Binding a DUF3024 domain-containing protein with an antibody Fv

The target was a DUF3024 domain-containing protein from Desulfuromonas sp., possibly a single domain of it: MALPQLLHKRAERLLDEYCRTRVPSWLKEELRLEFTIESETATVFQERRRCQGSCEWFRFPLAQFRYSEELNQWSLHHYDEQQQWRLYLNVNPSLDLNKLIQAVDADPMGFFWG

The starting Fv, with heavy (HC) and light (LC) chains each numbered sequentially: VH: EVQLQQSGAELVRPGASVKLSCTASGFTDTDRFIHWVKQRPEQGLEWIGRILMRTGDTRYAPKFQDKATITADTSSNTAYLQLSSLTSEDTAVYYCTRGASYFLDAMTYWGQGTTLTVSS VL: DIQMTQTTSSLSASLGDRVTISCRASQDIYKFLNWYQQKPDGTVKLLIYYADSLHSGVPSRFSGSGSGTDYSLTISNLEQEDIATYFCQQSDDDPLTFGGGTKLEIK

Co-folded model of the target and the binder:
Amino acid sequence: MALPQLLHKRAERLLDEYCRTRVPSWLKEELRLEFTIESETATVFQERRRCQGSCEWFRFPLAQFRYSEELNQWSLHHYDEQQQWRLYLNVNPSLDLNKLIQAVDADPMGFFWG
Amino acid sequence: EVQLQQSGAELVRPGASVKLSCTASGFTDTDRFIHWVKQRPEQGLEWIGRILMRTGDTRYAPKFQDKATITADTSSNTAYLQLSSLTSEDTAVYYCTRGASYFLDAMTYWGQGTTLTVSS
Amino acid sequence: DIQMTQTTSSLSASLGDRVTISCRASQDIYKFLNWYQQKPDGTVKLLIYYADSLHSGVPSRFSGSGSGTDYSLTISNLEQEDIATYFCQQSDDDPLTFGGGTKLEIK
Repeated sequence: MALPQLLHKRAERLLDEYCRTRVPSWLKEELRLEFTIESETATVFQERRRCQGSCEWFRFPLAQFRYSEELNQWSLHHYDEQQQWRLYLNVNPSLDLNKLIQAVDADPMGFFWG
Repeated sequence: EVQLQQSGAELVRPGASVKLSCTASGFTDTDRFIHWVKQRPEQGLEWIGRILMRTGDTRYAPKFQDKATITADTSSNTAYLQLSSLTSEDTAVYYCTRGASYFLDAMTYWGQGTTLTVSS
Repeated sequence: DIQMTQTTSSLSASLGDRVTISCRASQDIYKFLNWYQQKPDGTVKLLIYYADSLHSGVPSRFSGSGSGTDYSLTISNLEQEDIATYFCQQSDDDPLTFGGGTKLEIK
């Protein structure tokens, strides 16, 4: 199922703003943030630059936001060492996606940024 | 909890070198920066440089590029600041700091400071 | 290099007052602005990061604001323990740089 159009546009705006603004200038040549929205799921990736002769960008999962139509809320998921998305229990699901984005940024448990 | 314990005060002669240490305890990862900051008496704070503990990668302020060498020993969770060719201008308190987030680079934790006196 | 300017080098205020300390960057630093408190004994603590985010354990009477080149730290309801020097610091680009500090005294 796809997100309702208003939720999709809001999620796109919030994630685009986050991804464009949260990496400081000194780090931009080595780290960037990207996102995708597919179906009811928004996924944020960190991309790291690796150089061996030539330079390439490699993509790694950072955070995933899943929308539940039934509960009308987003849940936050982290990518674990078994390469599985797991529900992040340190923040409640919310219709306010920005609240969940701020939880990724704060990362008190080290589950997103290590 | 994270704590940064710095080595004790140093009294050294001009022209010598000194190596200051900063031992971190209470963190479970090495993917964070340790910074070194200089404060001369009644003066502001100057950033010397940083090291990423996991990789040993360093960055220096241009002013300190030929003065300072930052190294790390991950087995002891210790960062070092070596200062060479000491002069009276190197007399200062030196702080080590650690961030809580890789890319925000806020200096969340501060050591107690190490006083370096360069005197003939 | 990004220059950070705190035009007020010292400030006197009464207990219970509200004070605002200003900090200006020589270019846009995109909210990568932190505030530190240095007590007279030399102890340094983070107060505010990313312009307006309160560090854990810092009293809510401290707040930050600003964007672009202009930032401020506000301390409401001053207490005796707030006697310190306050530094802003940008973390947008290397070399990282500090403001000159604002020494706060209680009269």

All structures and binding outcomes here were predicted by computer rather than measured.

The first mutant changed LC Phe32 to Met. The phenylalanine had rested against target Arg22, Val23 and Pro24. Predicted binding was about the same, so the starting design remained the parent. Methionine covered the same three residues, suggesting that a flexible hydrophobic side chain could replace the ring.

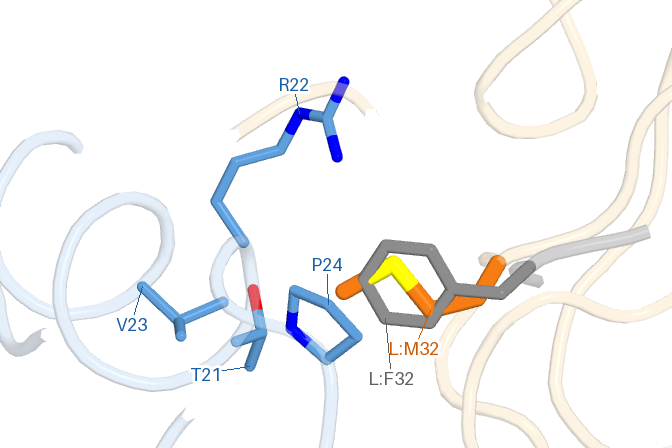
LC Phe32 to Met beside target Thr21 to Pro24, with the old side chain gray, the new one orange and the target blue. Each close-up shows one of several predicted models, with close polar atoms joined by dashes; the text counts only contacts that most of the models share.

The next mutant combined HC Arg32 to Thr, HC Phe33 to Trp and LC Tyr50 to Trp. The old residues had, respectively, hydrogen-bonded to the target Gly114 backbone, packed against target Trp26, and both packed against and hydrogen-bonded to target Arg22. It came out behind in the prediction. The Fv bound in a different pose, with neither new HC residue in steady contact and LC Trp50 on target Leu6 and Lys9. No single substitution could be blamed.

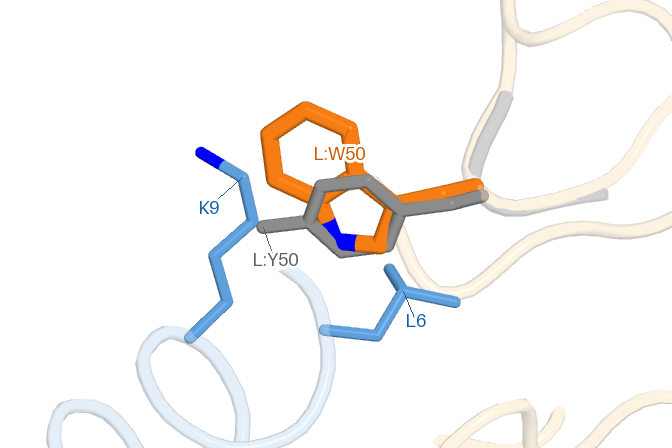
LC Tyr50 to Trp near target Leu6 and Lys9, with the old binder laid onto the new pose.

HC Arg50 to Val, HC Phe103 to Leu and HC Leu104 to Ile were tried together. The arginine had lain against target Trp26 and the phenylalanine against target Arg22, Pro24 and Trp113, while the leucine only grazed the target. Predicted binding was far weaker. No reliable pose emerged, leaving no contacts to explain why.

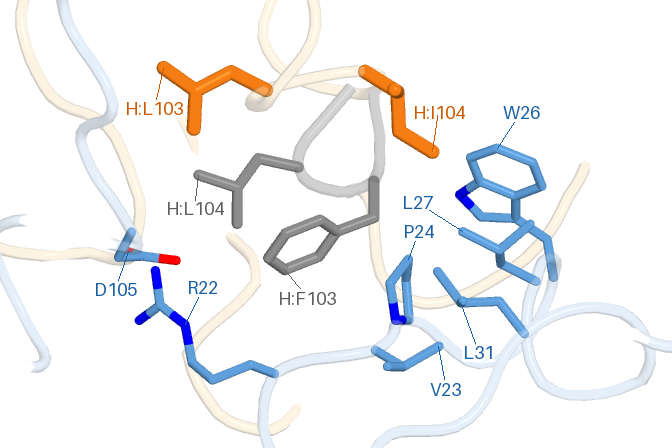
HC Phe103 to Leu and Leu104 to Ile, laid onto the parent's pose near target Arg22, Pro24 and Trp26.

LC Ser91 to Arg replaced a residue whose backbone hydrogen-bonded to target Trp26. This mutant fell far behind in the prediction and could not be placed with confidence. Arginine has the same backbone groups, so its bulk or charge was probably the problem.

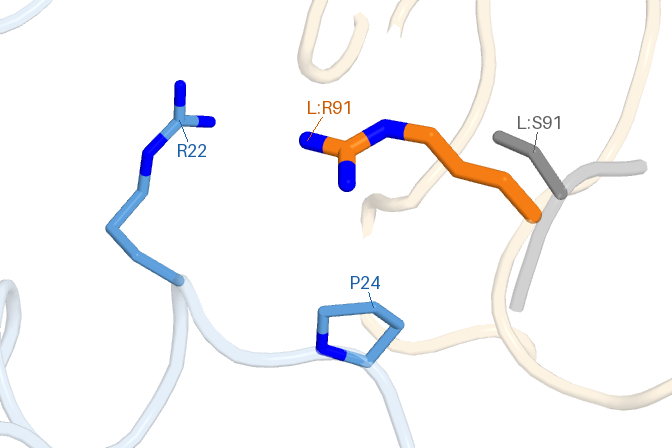
LC Ser91 to Arg near target Arg22 and Pro24.

HC Arg50 to Leu and HC Asp105 to Glu altered two residues that packed against target Trp26. The pair was predicted to bind more weakly. Leucine kept its contact, but glutamate made no steady one, and LC Asp93 left target Ser25. New contacts, including a salt bridge from HC Asp31 to target Arg48, apparently did not compensate.

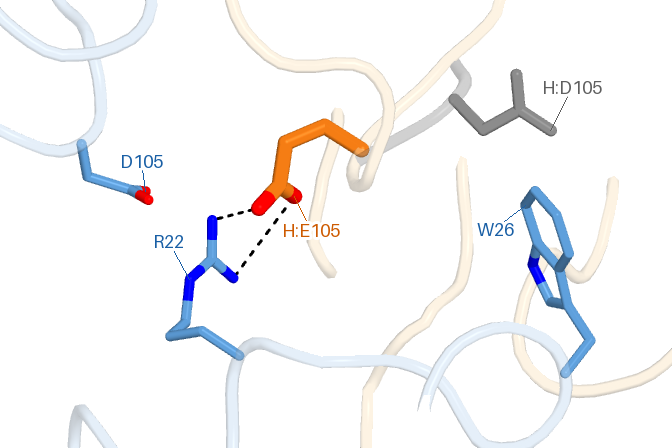
HC Asp105 to Glu with target Arg22, Trp26 and Asp105.

Another mutant paired LC Ser53 to Lys with LC Asp93 to Tyr. The serine had no steady contact, and the aspartate lay against target Ser25. It came out ahead in the prediction and became the parent. Lysine formed a salt bridge with target Asp105 and a hydrogen bond to target Gln102, while tyrosine only brushed the target. Elsewhere, HC Asp31 paired with target Arg48, and HC Arg54 sat near the like-charged target Arg50. The lysine's charge pairing was a plausible source of the gain, though it was not tested alone.

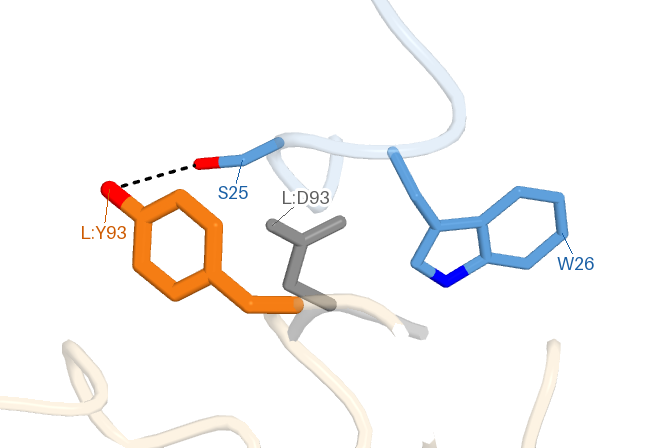
LC Asp93 to Tyr beside target Ser25 and Trp26.

HC Arg54 to Tyr, HC Phe103 to Thr and LC Asp92 to Glu came next. The arginine had been near target Arg50, the phenylalanine had touched target Arg22, Val23, Leu31 and Trp113, and the aspartate had hydrogen-bonded to target Ser25 and Trp26. The mutant was predicted to bind far more weakly. Without a dependable pose, the cause remained unclear.

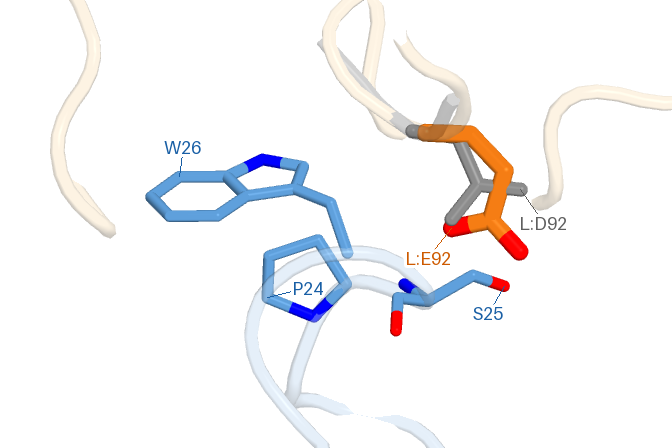
LC Asp92 to Glu, laid onto the parent's pose beside target Pro24, Ser25 and Trp26.

HC Phe103 to Leu was then tried alone, removing the ring from those same four target residues. The prediction was essentially unchanged, and the parent stayed. Leucine settled on target Leu27, while HC Tyr102 reached target Arg48 and Trp113 and HC Leu104 met target Val23. The loop seemed able to redistribute its contacts.

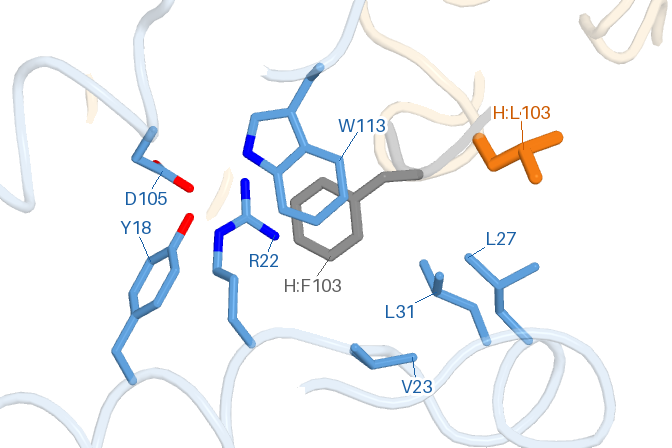
HC Phe103 to Leu among target Arg22, Val23, Leu27, Leu31 and Trp113.

The following mutant carried HC Phe103 to Thr, HC Asp105 to Pro and LC Tyr93 to Asp. Besides the well-packed phenylalanine, it replaced two residues that only skimmed target Trp26 and its neighbors. It came out level in the prediction and was not kept. In a shifted pose, threonine touched only target Leu31, proline packed against target Pro24 and Trp26, and aspartate regained target Ser25. Gains and losses may have cancelled.

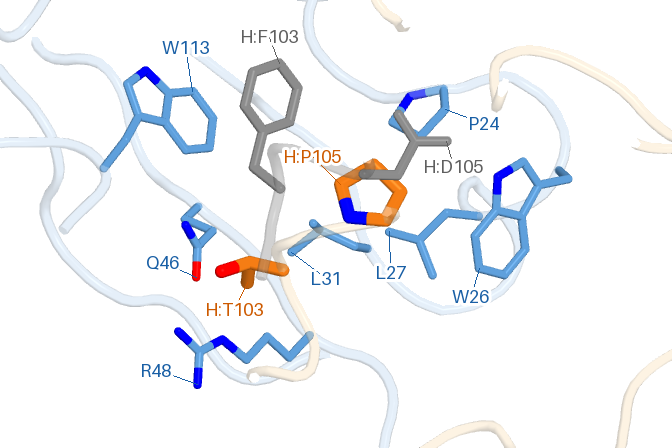
HC Phe103 to Thr and Asp105 to Pro near target Pro24, Trp26 and Leu31.

HC Phe33 to Ile removed a ring lying against target Trp26 and Leu27. The prediction put this mutant far behind, with no trustworthy pose. Isoleucine is also hydrophobic, so the flat shape of phenylalanine probably mattered.

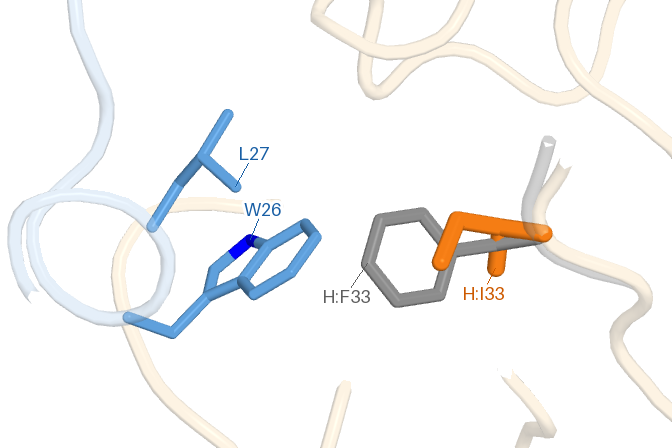
HC Phe33 to Ile, laid onto the parent's pose beside target Trp26 and Leu27.

HC Arg54 to Tyr was next combined with HC Asp105 to Pro and LC Tyr93 to Asp. The arginine had faced target Arg50, and the other two had only marginal contacts around target Trp26. Predicted to bind more tightly, this mutant became the parent. Tyrosine hydrogen-bonded to the target Cys51 backbone, proline packed against target Trp26, and aspartate returned to target Ser25. Relief of charge repulsion and better nonpolar packing could both have contributed.

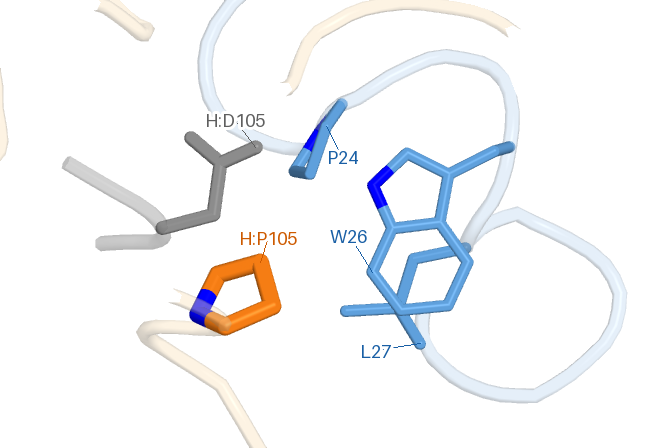
HC Asp105 to Pro with target Pro24, Trp26 and Leu27.

LC Asp93 to Arg reversed the charge beside target Ser25. Binding was predicted to be far weaker. Arginine scarcely reached the target, and LC Tyr30 and Tyr50 lost a contact with target Thr21 and a hydrogen bond to target Arg22, respectively. Tyrosine had also made little contact here, yet in an improved design, so the positive charge was the likelier problem.

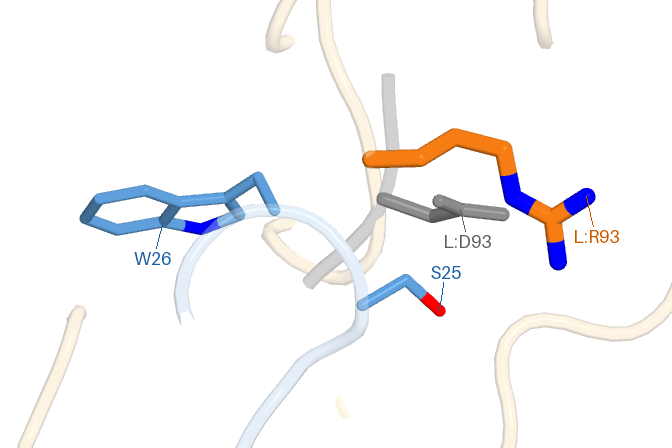
LC Asp93 to Arg beside target Ser25 and Trp26.

HC Phe103 to Leu was repeated in this parent, where the ring touched target Gln46 and Trp113. The two designs came out about even in the prediction, and phenylalanine stayed. Leucine retained target Trp113, again suggesting that aromaticity was dispensable here.

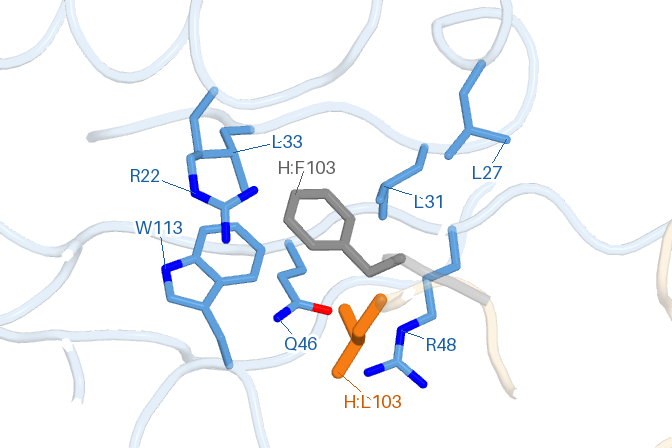
HC Phe103 to Leu near target Gln46, Arg48 and Trp113.

LC Asp92 to Thr changed a residue that bonded to target Ser25 and Trp26 through its backbone and to Ser25 through its side chain. Predicted binding hardly moved, so the parent was retained. Threonine kept only backbone-mediated bonds to target Ser25, implying that the full network was not essential.

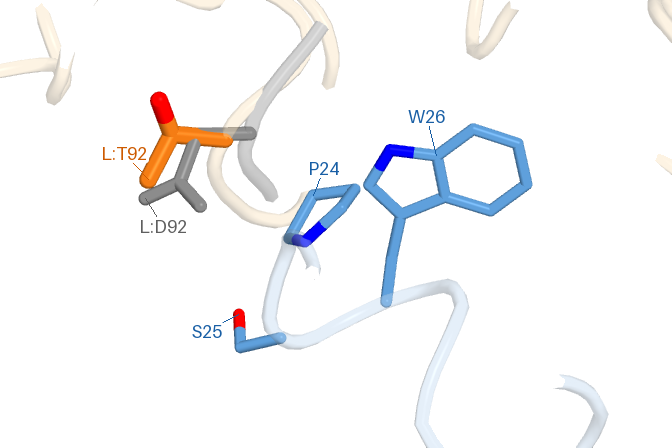
LC Asp92 to Thr with target Pro24, Ser25 and Trp26.

LC Asp92 to Glu lengthened that same hydrogen-bonding side chain. This mutant came out ahead in the prediction and was kept. Glutamate made the same bonds to target Ser25 and Trp26, so the contacts did not explain the gain. It had also appeared in a far weaker triple mutant, showing that a combination can hide a useful substitution.

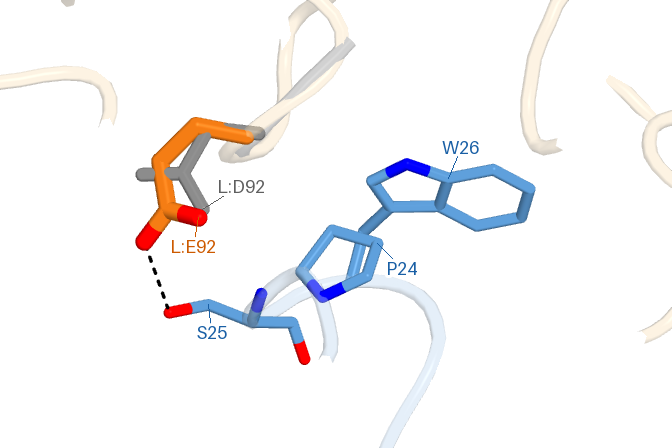
LC Asp92 to Glu with target Pro24, Ser25 and Trp26.

That mutant was the best overall, predicted to bind far more tightly than the start. It carried HC Arg54 to Tyr, HC Asp105 to Pro, LC Ser53 to Lys and LC Asp92 to Glu.

Its sequence was: VH: EVQLQQSGAELVRPGASVKLSCTASGFTDTDRFIHWVKQRPEQGLEWIGRILMYTGDTRYAPKFQDKATITADTSSNTAYLQLSSLTSEDTAVYYCTRGASYFLPAMTYWGQGTTLTVSS VL: DIQMTQTTSSLSASLGDRVTISCRASQDIYKFLNWYQQKPDGTVKLLIYYADKLHSGVPSRFSGSGSGTDYSLTISNLEQEDIATYFCQQSEDDPLTFGGGTKLEIK

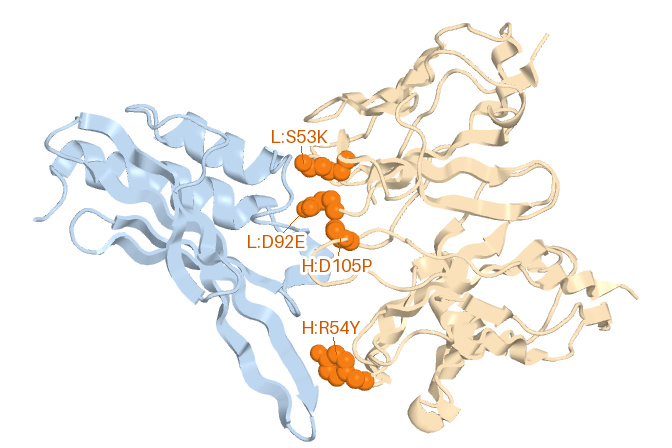
The final complex, with the target pale blue, the binder pale orange and side chains differing from the start as orange spheres.

The predictions favored an interface centered on target Arg22 to Leu27. Target Trp26 was best served by phenylalanine at HC 33, packing from HC Arg50 and LC Leu96, and backbone hydrogen bonds from a small serine at LC 91 and from LC 92. Beside target Ser25, they favored glutamate at LC 92 and aspartate at LC 93. Hydrophobic side chains suited LC 32 and HC 103, and neither had to be aromatic. The best design also placed proline at HC 105 against target Pro24, tyrosine at HC 54 against target Cys51, and LC Tyr50 and lysines at LC 31 and 53 around target Asp105 and Ala106, though these were not tested singly. The clearest choices to avoid were arginine at LC 91 or 93 and isoleucine at HC 33.